# Mutating a nanobody against a bacterial helix-turn-helix domain

The site on this helix-turn-helix domain-containing protein from Pseudomonadota posed a mixed chemical problem: hydrophobic side chains lay among acidic and basic ones. A binder had to cover the nonpolar surface without leaving buried charges unpaired. All structures and binding effects described here were predicted, and none came from a laboratory test.

Target sequence: MNQAALITIANELNHDQMRVLMALLAELDYENYIQVAQIDIADALNMQKPHVSRAVKNLIEFGIILEGPKIGRSKTYRLNPQFGWKGTVSNHKKALSNGLSVIQGGKY

Starting nanobody (VHH): QVQLVESGGGVVQPGRSLRLSCAASGSTLIIFEMGWYRQAPGKQRELVASIKVITGITNYADSVKGRFTISRDNSKNTMYLQMNSLKPEDTAVYYCYAKAVDDDPDADDKTYLYWGQGTQVTVSS

The two are predicted to dock like this:
């Protein structure tokens, strides 16, 4: 159970890291796979690309997302399956629910 | 700067237990990973166990799985290694480490690595 991890995320991620995490969660597919170019994230969030790149690196280092292979100019990522499968993500999911129905484990 | 202080090492008989502690202090950096390496005489330093601070995800060397447990006090910057069923091959100097990043998004994009001074664990009859 990762309730403590979610509280830690809320307390420890900086503004850029949180914004980028939410954008990545919005791109999740049914298998928790993410394919996105960082420049598209930067444009969507009105952030400088180096700040997006730094935030993505931090999220990987923290163990929140996993890095996958490159596809063209896009990078692939995955929500770490050890992290995000219980209802402890529900408050963040409300902020993203229009695109992220697969974050909760078991139902999907 | 992060400062790491290990404690809990010593001499024990095979089959007994020890608990190592590693206290972190003195930093505005965000520590995101802590863990233990060990180095036996004449051998390379090897990873024993690690914990991702934010997610709580742990990793263990195959040689210690099921015997060692890494944990962290969620209210402190202190990490523990519970070492059960100790064997002579566990004899080594144990070093705690911490990986950290600067919280400032405009700072250099560096991962900082800090080491403790080491604590000796000796398992012998």
């Amino acid at each position: 159970m990762n309730q403590a991890a979610l509280i830690t995320i809320a307390n420890e991620l900086n503004h850029d890291q949180m914004r980028v995490l939410m954008a990545l969660l919005a791109e999740l597919d049914y298998e928790n796979y993410i394919q996105v170019a960082q420049i598209d994230i930067a444009d969507a969030l009105n952030m400088q690309k180096p700040h997006v790149s730094r935030a993505v690196k931090n999220l990987i280092e923290f163990g929140i997302i996993l890095e996958g292979p490159k596809i063209g100019r896009s990078k692939t990522y995955r929500l770490n399956p050890q992290f995000g499968w219980k209802g402890t993500v529900s408050n963040h999911k409300k902020a993203l629910s229009n695109g992220l129905s697969v974050i909760q484990g078991g139902k999907y | 700067q992060v400062q790491l202080v290990e404690s809990g090492g010593g001499v024990v008989q095979p089959g007994r237990s020890l608990r190592l502690s590693c206290a972190a202090s003195g930093s505005t950096l965000i520590i995101f990973e802590m863990g233990w390496y060990r180095q036996a005489p004449g051998k390379q330093r090897e990873l024993v166990a690690s914990i991702k601070v934010i997610t709580g995800i742990t990793n263990y060397a195959d040689s210690v799985k099921g015997r060692f447990t890494i944990s962290r006090d969620n209210s402190k910057n202190t990490m523990y290694l519970q070492m059960n069923s100790l064997k002579p091959e566990d004899t080594a100097v144990y070093y705690c480490y911490a990986k950290a990043v600067d919280d400032d998004p405009d700072a250099d994009d560096k991962t900082y690595l800090y080491w403790g001074q080491g604590t000796q664990v000796t398992v012998s009859s």

Residues were numbered sequentially along each chain, not by an antibody scheme. Initially, the binder's CDR1 and CDR2 lay around target F62, while its aspartate-rich CDR3 ran past target R54 and K57. At each step, a script mutated the best design so far, called the parent.

## Step 1: P105->F

Once P105->F was introduced, the predicted interaction weakened. The CDR3 proline had only grazed target D16, H51 and R54, and the variant could not be placed reliably. Phenylalanine probably suited these polar neighbours poorly. The starting design remained the parent.

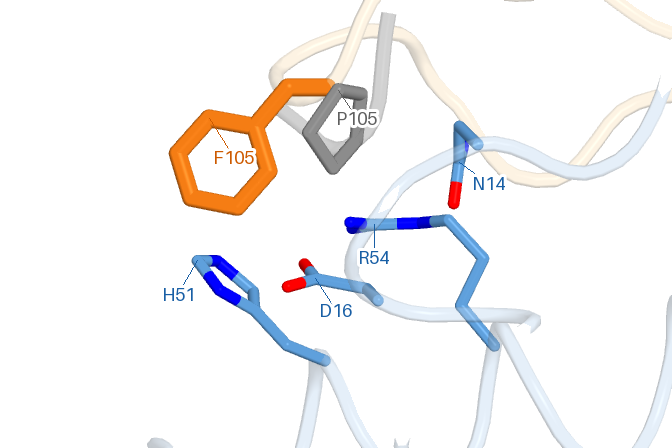
P105->F near target D16, H51 and R54, with the old side chain gray, the new one orange and target residues blue. Throughout, dashed lines are the polar contacts of just the one model drawn; the text follows the consensus of the predictions, so the two can differ.

## Step 2: F32->N + D103->S

Carrying F32->N + D103->S, the binder was predicted to bind far less readily. F32 in CDR1 had packed against target E61 and F62, and the D103 backbone had hydrogen-bonded to target N14. No dependable arrangement emerged, possibly because asparagine offered little nonpolar surface. The pair was discarded.

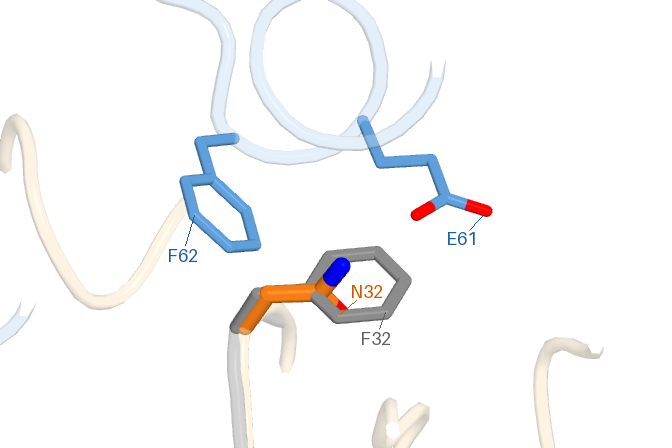
F32->N beside target E61 and F62, overlaid on the parent's pose.

## Step 3: F32->H + D102->Y + D108->Y

Modelled binding after F32->H + D102->Y + D108->Y was far worse than the parent's. Both aspartates had bonded to target R54 through their backbones. The variant, whose position was uncertain, had a more polar ring at 32 and less negative charge near that arginine; either could have mattered. It was dropped.

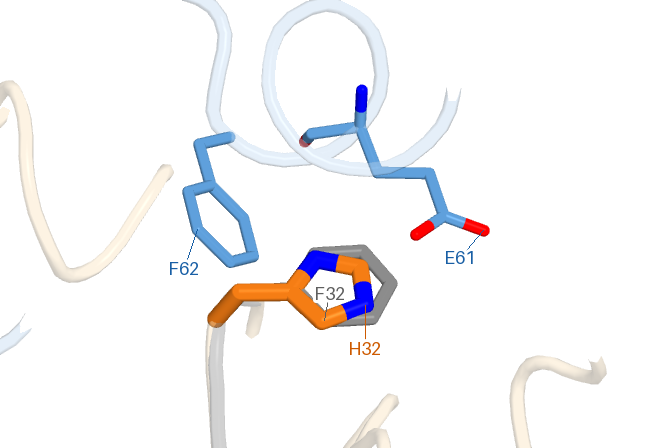
F32->H beside target E61 and F62, overlaid on the parent's pose.

## Step 4: I54->F + T55->M + D106->L

When I54->F + T55->M + D106->L was introduced, the predicted complex was about as tight as before. In CDR2, F54 added target L13 and I64 to the isoleucine's contacts, and M55 traded target G63 for A5, N80 and Q82. L106, however, lost the aspartate's hydrogen bond to target H51, and binder K52 and D108 also lost hydrogen bonds. Extra packing may have offset polar losses. The parent was retained.

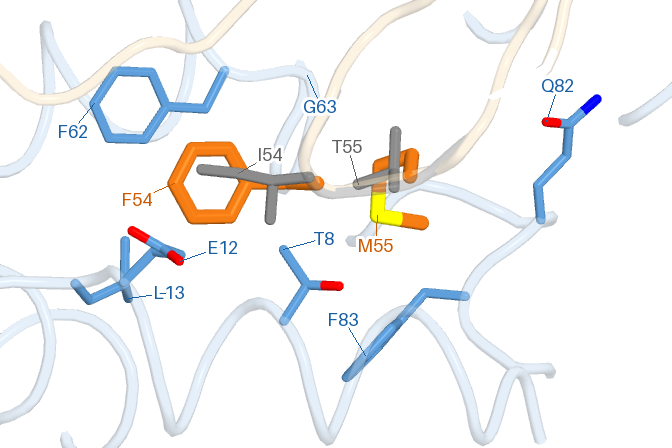
I54->F and T55->M among target T8, E12, L13, F62, Q82 and F83.

## Step 5: I30->K + K110->Y

I30->K + K110->Y was expected to raise affinity. I30 in CDR1 had made no consistent contact, whereas K30 formed a salt bridge with target E12, hydrogen-bonded to its backbone and packed against target F62. Position 110 only brushed target K57 before and after. The new charge pair was the likelier cause, though it was not isolated. This variant became the parent.

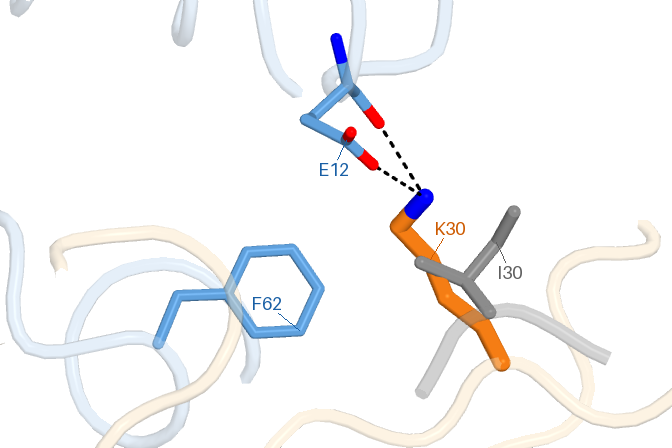
I30->K beside target E12 and F62.

## Step 6: K30->Y + I54->T

With K30->Y + I54->T, predicted binding was much poorer. Both original residues had contacted target E12 and F62, and the variant had no trustworthy pose. Tyrosine could not replace the salt bridge, and threonine presumably covered less nonpolar surface. Neither was kept.

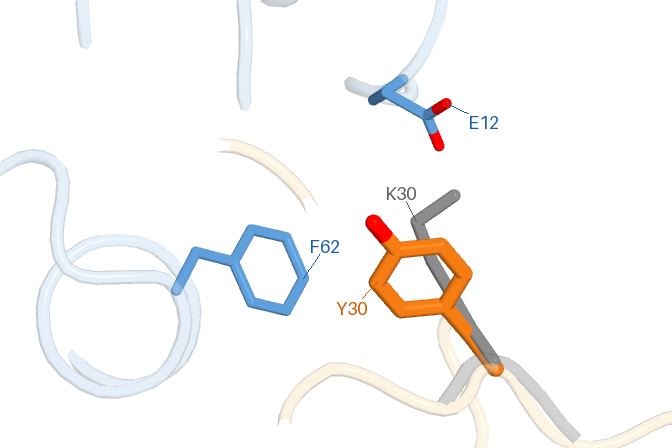
K30->Y beside target E12 and F62, overlaid on the parent's pose.

## Step 7: K52->Y

Once K52->Y was introduced, the modelled interaction weakened. The CDR2 lysine had hydrogen-bonded to the backbone of target E61. Tyrosine instead packed against target F62 and G63, and the binder adopted a different pose. In this parent, the packing apparently did not compensate, and the mutation was set aside.

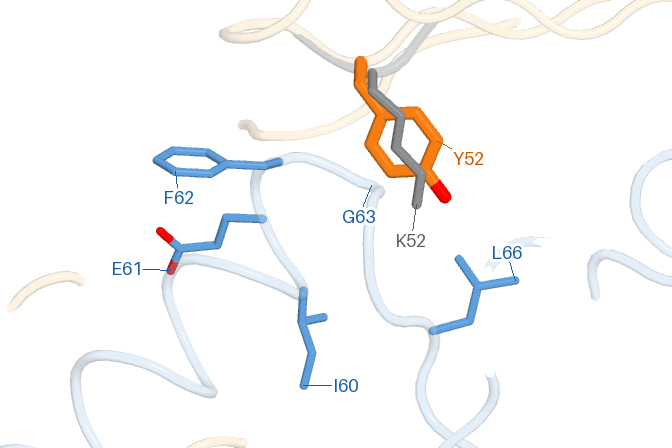
K52->Y near target E61, F62 and G63, with the old binder overlaid on the new pose.

## Step 8: I54->D

Carrying I54->D, the binder was predicted to bind far less readily. Isoleucine had rested against target E12 and F62; with aspartate, no reliable placement was found. A carboxylate beside a glutamate and an aromatic ring probably incurred both repulsion and a cost for shedding water. I54 stayed.

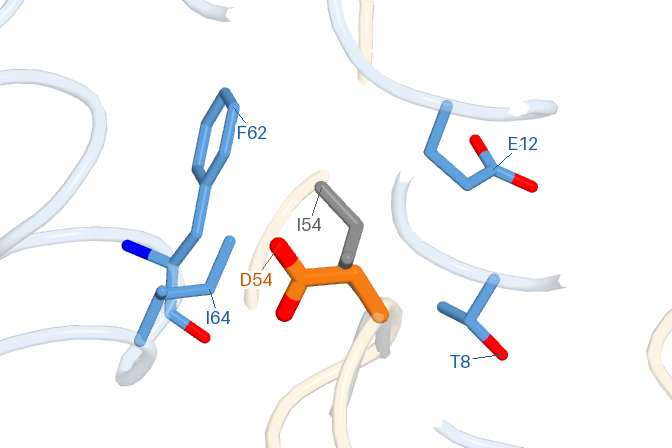
I54->D among target T8, E12, F62 and I64, overlaid on the parent's pose.

## Step 9: P105->R

Predicted binding after P105->R was better than the parent's. Proline had offered a backbone hydrogen bond to target R54. Arginine instead formed a salt bridge with target D16 and both bonded to and packed against target H51, although binder V101, D103 and D109 lost some contacts. Unlike phenylalanine, a long cationic side chain seemed to complement this polar patch. It was carried forward.

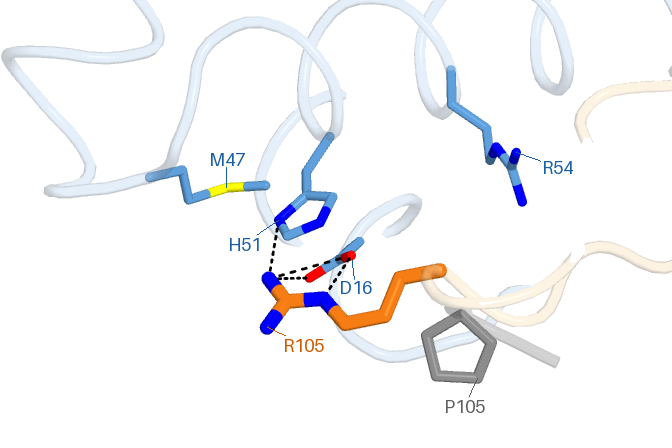
P105->R among target D16, M47, H51 and R54.

## Step 10: K52->Y + D103->Y + A107->T

When K52->Y + D103->Y + A107->T was introduced, the predicted complex was far weaker. Hydrogen bonds had linked K52 to target E61, D103 to target N14 and Q17, and the A107 backbone to target R54. The variant could not be positioned with confidence, leaving the cause unresolved. The parent stood.

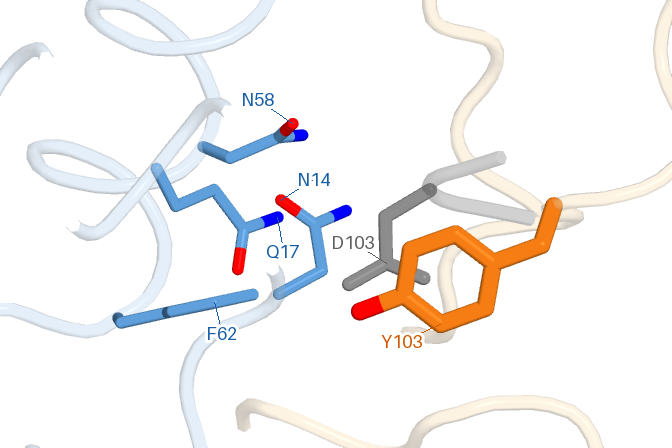
D103->Y near target N14, Q17, N58 and F62, overlaid on the parent's pose.

## Step 11: F32->E + V101->T

F32->E + V101->T was expected to lower affinity sharply. F32 had packed against target E61 and F62, which V101 only skimmed. No dependable pose remained, plausibly because the new glutamate replaced a ring and faced another acid. Both mutations were dropped.

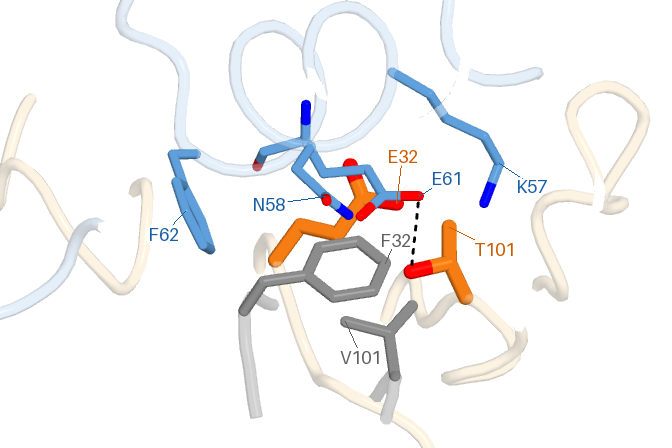
F32->E and V101->T near target K57, N58, E61 and F62.

## Step 12: F32->L + D103->E

With F32->L + D103->E, binding was likely to be much poorer. Although both mutations were conservative, the variant's placement was uncertain. Leucine may have lacked the flat face that F32 presented to target F62, or glutamate may have been too long to bond to target N14 and Q17. The parent was unchanged.

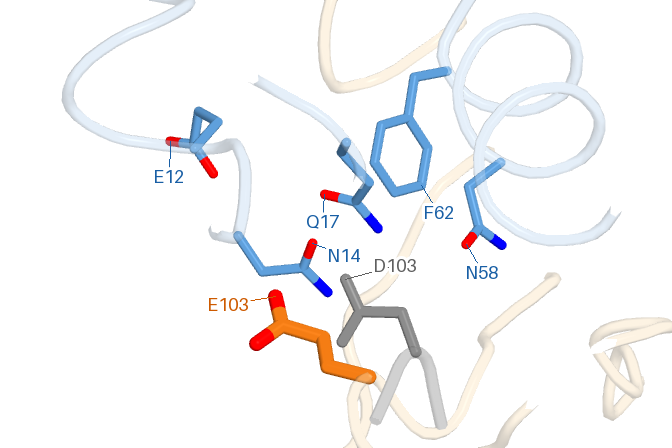
D103->E near target N14, Q17 and N58, overlaid on the parent's pose.

## Step 13: K30->N + D104->Y + T111->W

Once K30->N + D104->Y + T111->W was introduced, the predicted interaction weakened greatly. K30 had paired with target E12, the D104 backbone with target R54, and T111 with target E61. No reliable arrangement was found, perhaps because the salt bridge was removed while bulky rings displaced small polar groups. The variant was discarded.

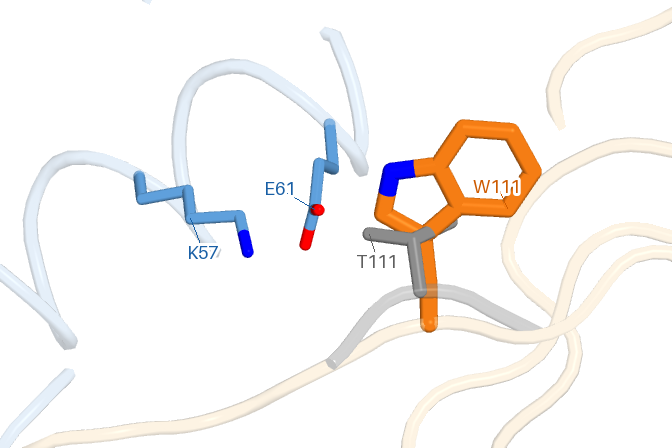
T111->W beside target K57 and E61, overlaid on the parent's pose.

## Step 14: K52->Y + V101->I + D102->N

Carrying K52->Y + V101->I + D102->N, the binder was predicted to bind more readily. Y52 exchanged the lysine's hydrogen bond for packing against target E61, F62 and G63. I101 packed against F62, which valine had only grazed, and the N102 backbone bonded to target R54, which D102 had scarcely reached. Since K52->Y alone had been unfavorable in an earlier parent, its effect apparently depended on other residues. All three mutations entered the new parent.

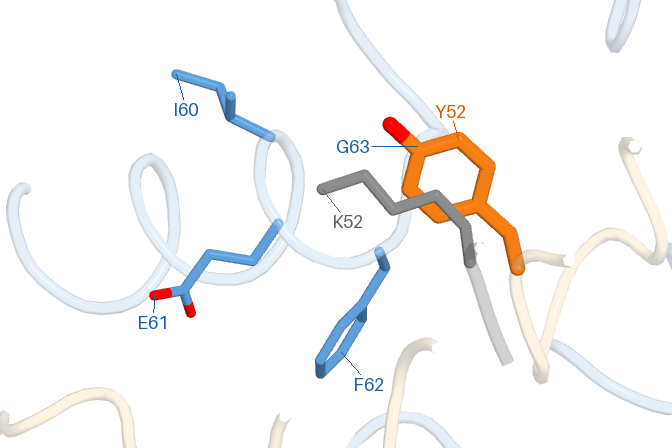
K52->Y beside target I60, E61, F62 and G63.

## Step 15: I101->L + N102->Y + T111->W

Modelled binding after I101->L + N102->Y + T111->W was far worse than the parent's. The pose changed: L101 left target F62 for K57 and E61, Y102 lost the bond to target R54, and W111 lost the bond to E61, only brushing target E67. The altered side chains may not have fitted the former CDR3 arrangement. None was kept.

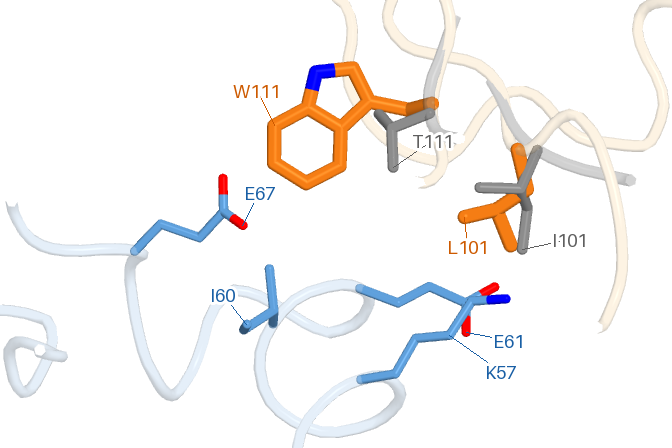
T111->W and I101->L near target K57, E61 and E67, with the old binder overlaid on the new pose.

## Step 16: I101->V + D104->N + D108->L

When I101->V + D104->N + D108->L was introduced, the predicted complex was weaker. Valine again only skimmed target F62, and binder R105 lost its hydrogen bond to target H51. N104 and L108 preserved their backbone bonds to target R54, so reduced packing or lost negative charge may have been responsible. The parent was retained.

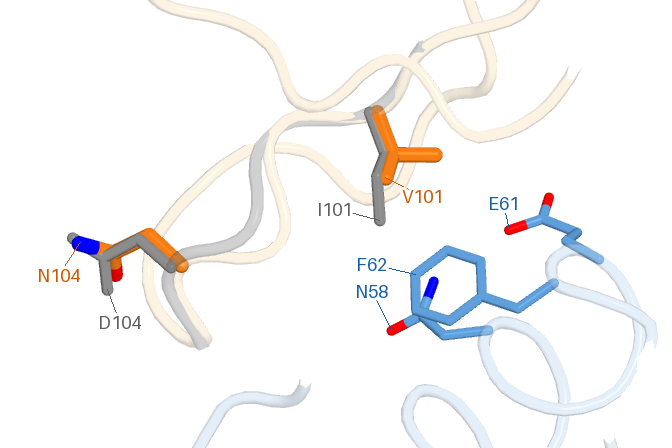
I101->V and D104->N with target N58, E61 and F62, the old binder overlaid on the new pose.

## Step 17: T55->G + D108->S

T55->G + D108->S was expected to lower affinity. Threonine had packed against target I64 and F83; glycine made only glancing contact, though binder I54 took up both partners. S108 kept the backbone bond to target R54, but binder D109 lost its salt bridge there. Either loss could have contributed, and the variant was dropped.

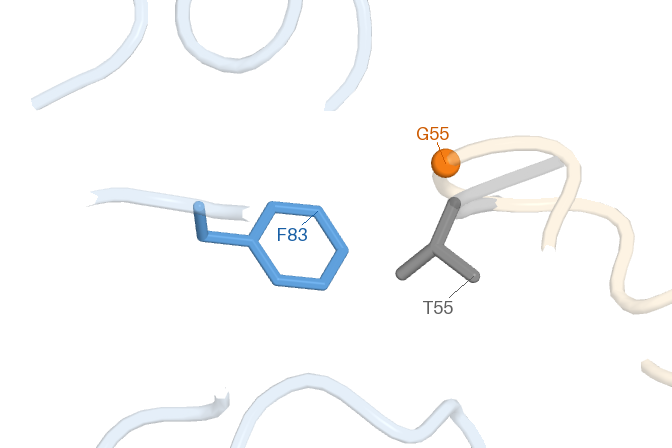
T55->G beside target F83, with the old binder overlaid on the new pose.

## Final design

The best design came from step 14 and carried I30->K + K52->Y + V101->I + D102->N + P105->R + K110->Y. It was predicted to bind far better than the start, with moderate confidence in its interface.

Final sequence: QVQLVESGGGVVQPGRSLRLSCAASGSTLKIFEMGWYRQAPGKQRELVASIYVITGITNYADSVKGRFTISRDNSKNTMYLQMNSLKPEDTAVYYCYAKAINDDRDADDYTYLYWGQGTQVTVSS

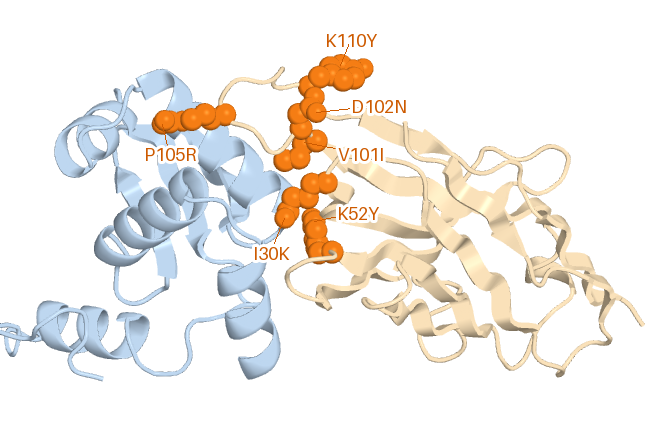
The final complex, with the target pale blue, the binder pale orange and side chains that differ from the start as orange spheres.

## What the target wanted from a binder

The predictions favored nonpolar packing around target F62, supplied by binder F32, I54 and I101, and by Y52 in the final combination. Binder T55 and I57 extended this cover toward target I64, Q82 and F83. Target acids were best met by long cationic side chains: K30 for E12 and R105 for D16.

In CDR3, the binder backbone at 102, 104, 107 and 108 held target R54, while D109 paired with target R54 and K57. Small polar side chains suited binder 103, facing target N14 and Q17, and 111, facing target E61.

The predictions disfavored an acid at binder 54 and phenylalanine at 105. Variants that replaced F32, K30 or D103, or placed bulky aromatics at 102, 104, 108 or 111, also fared badly, although those mutations were only tested in combination.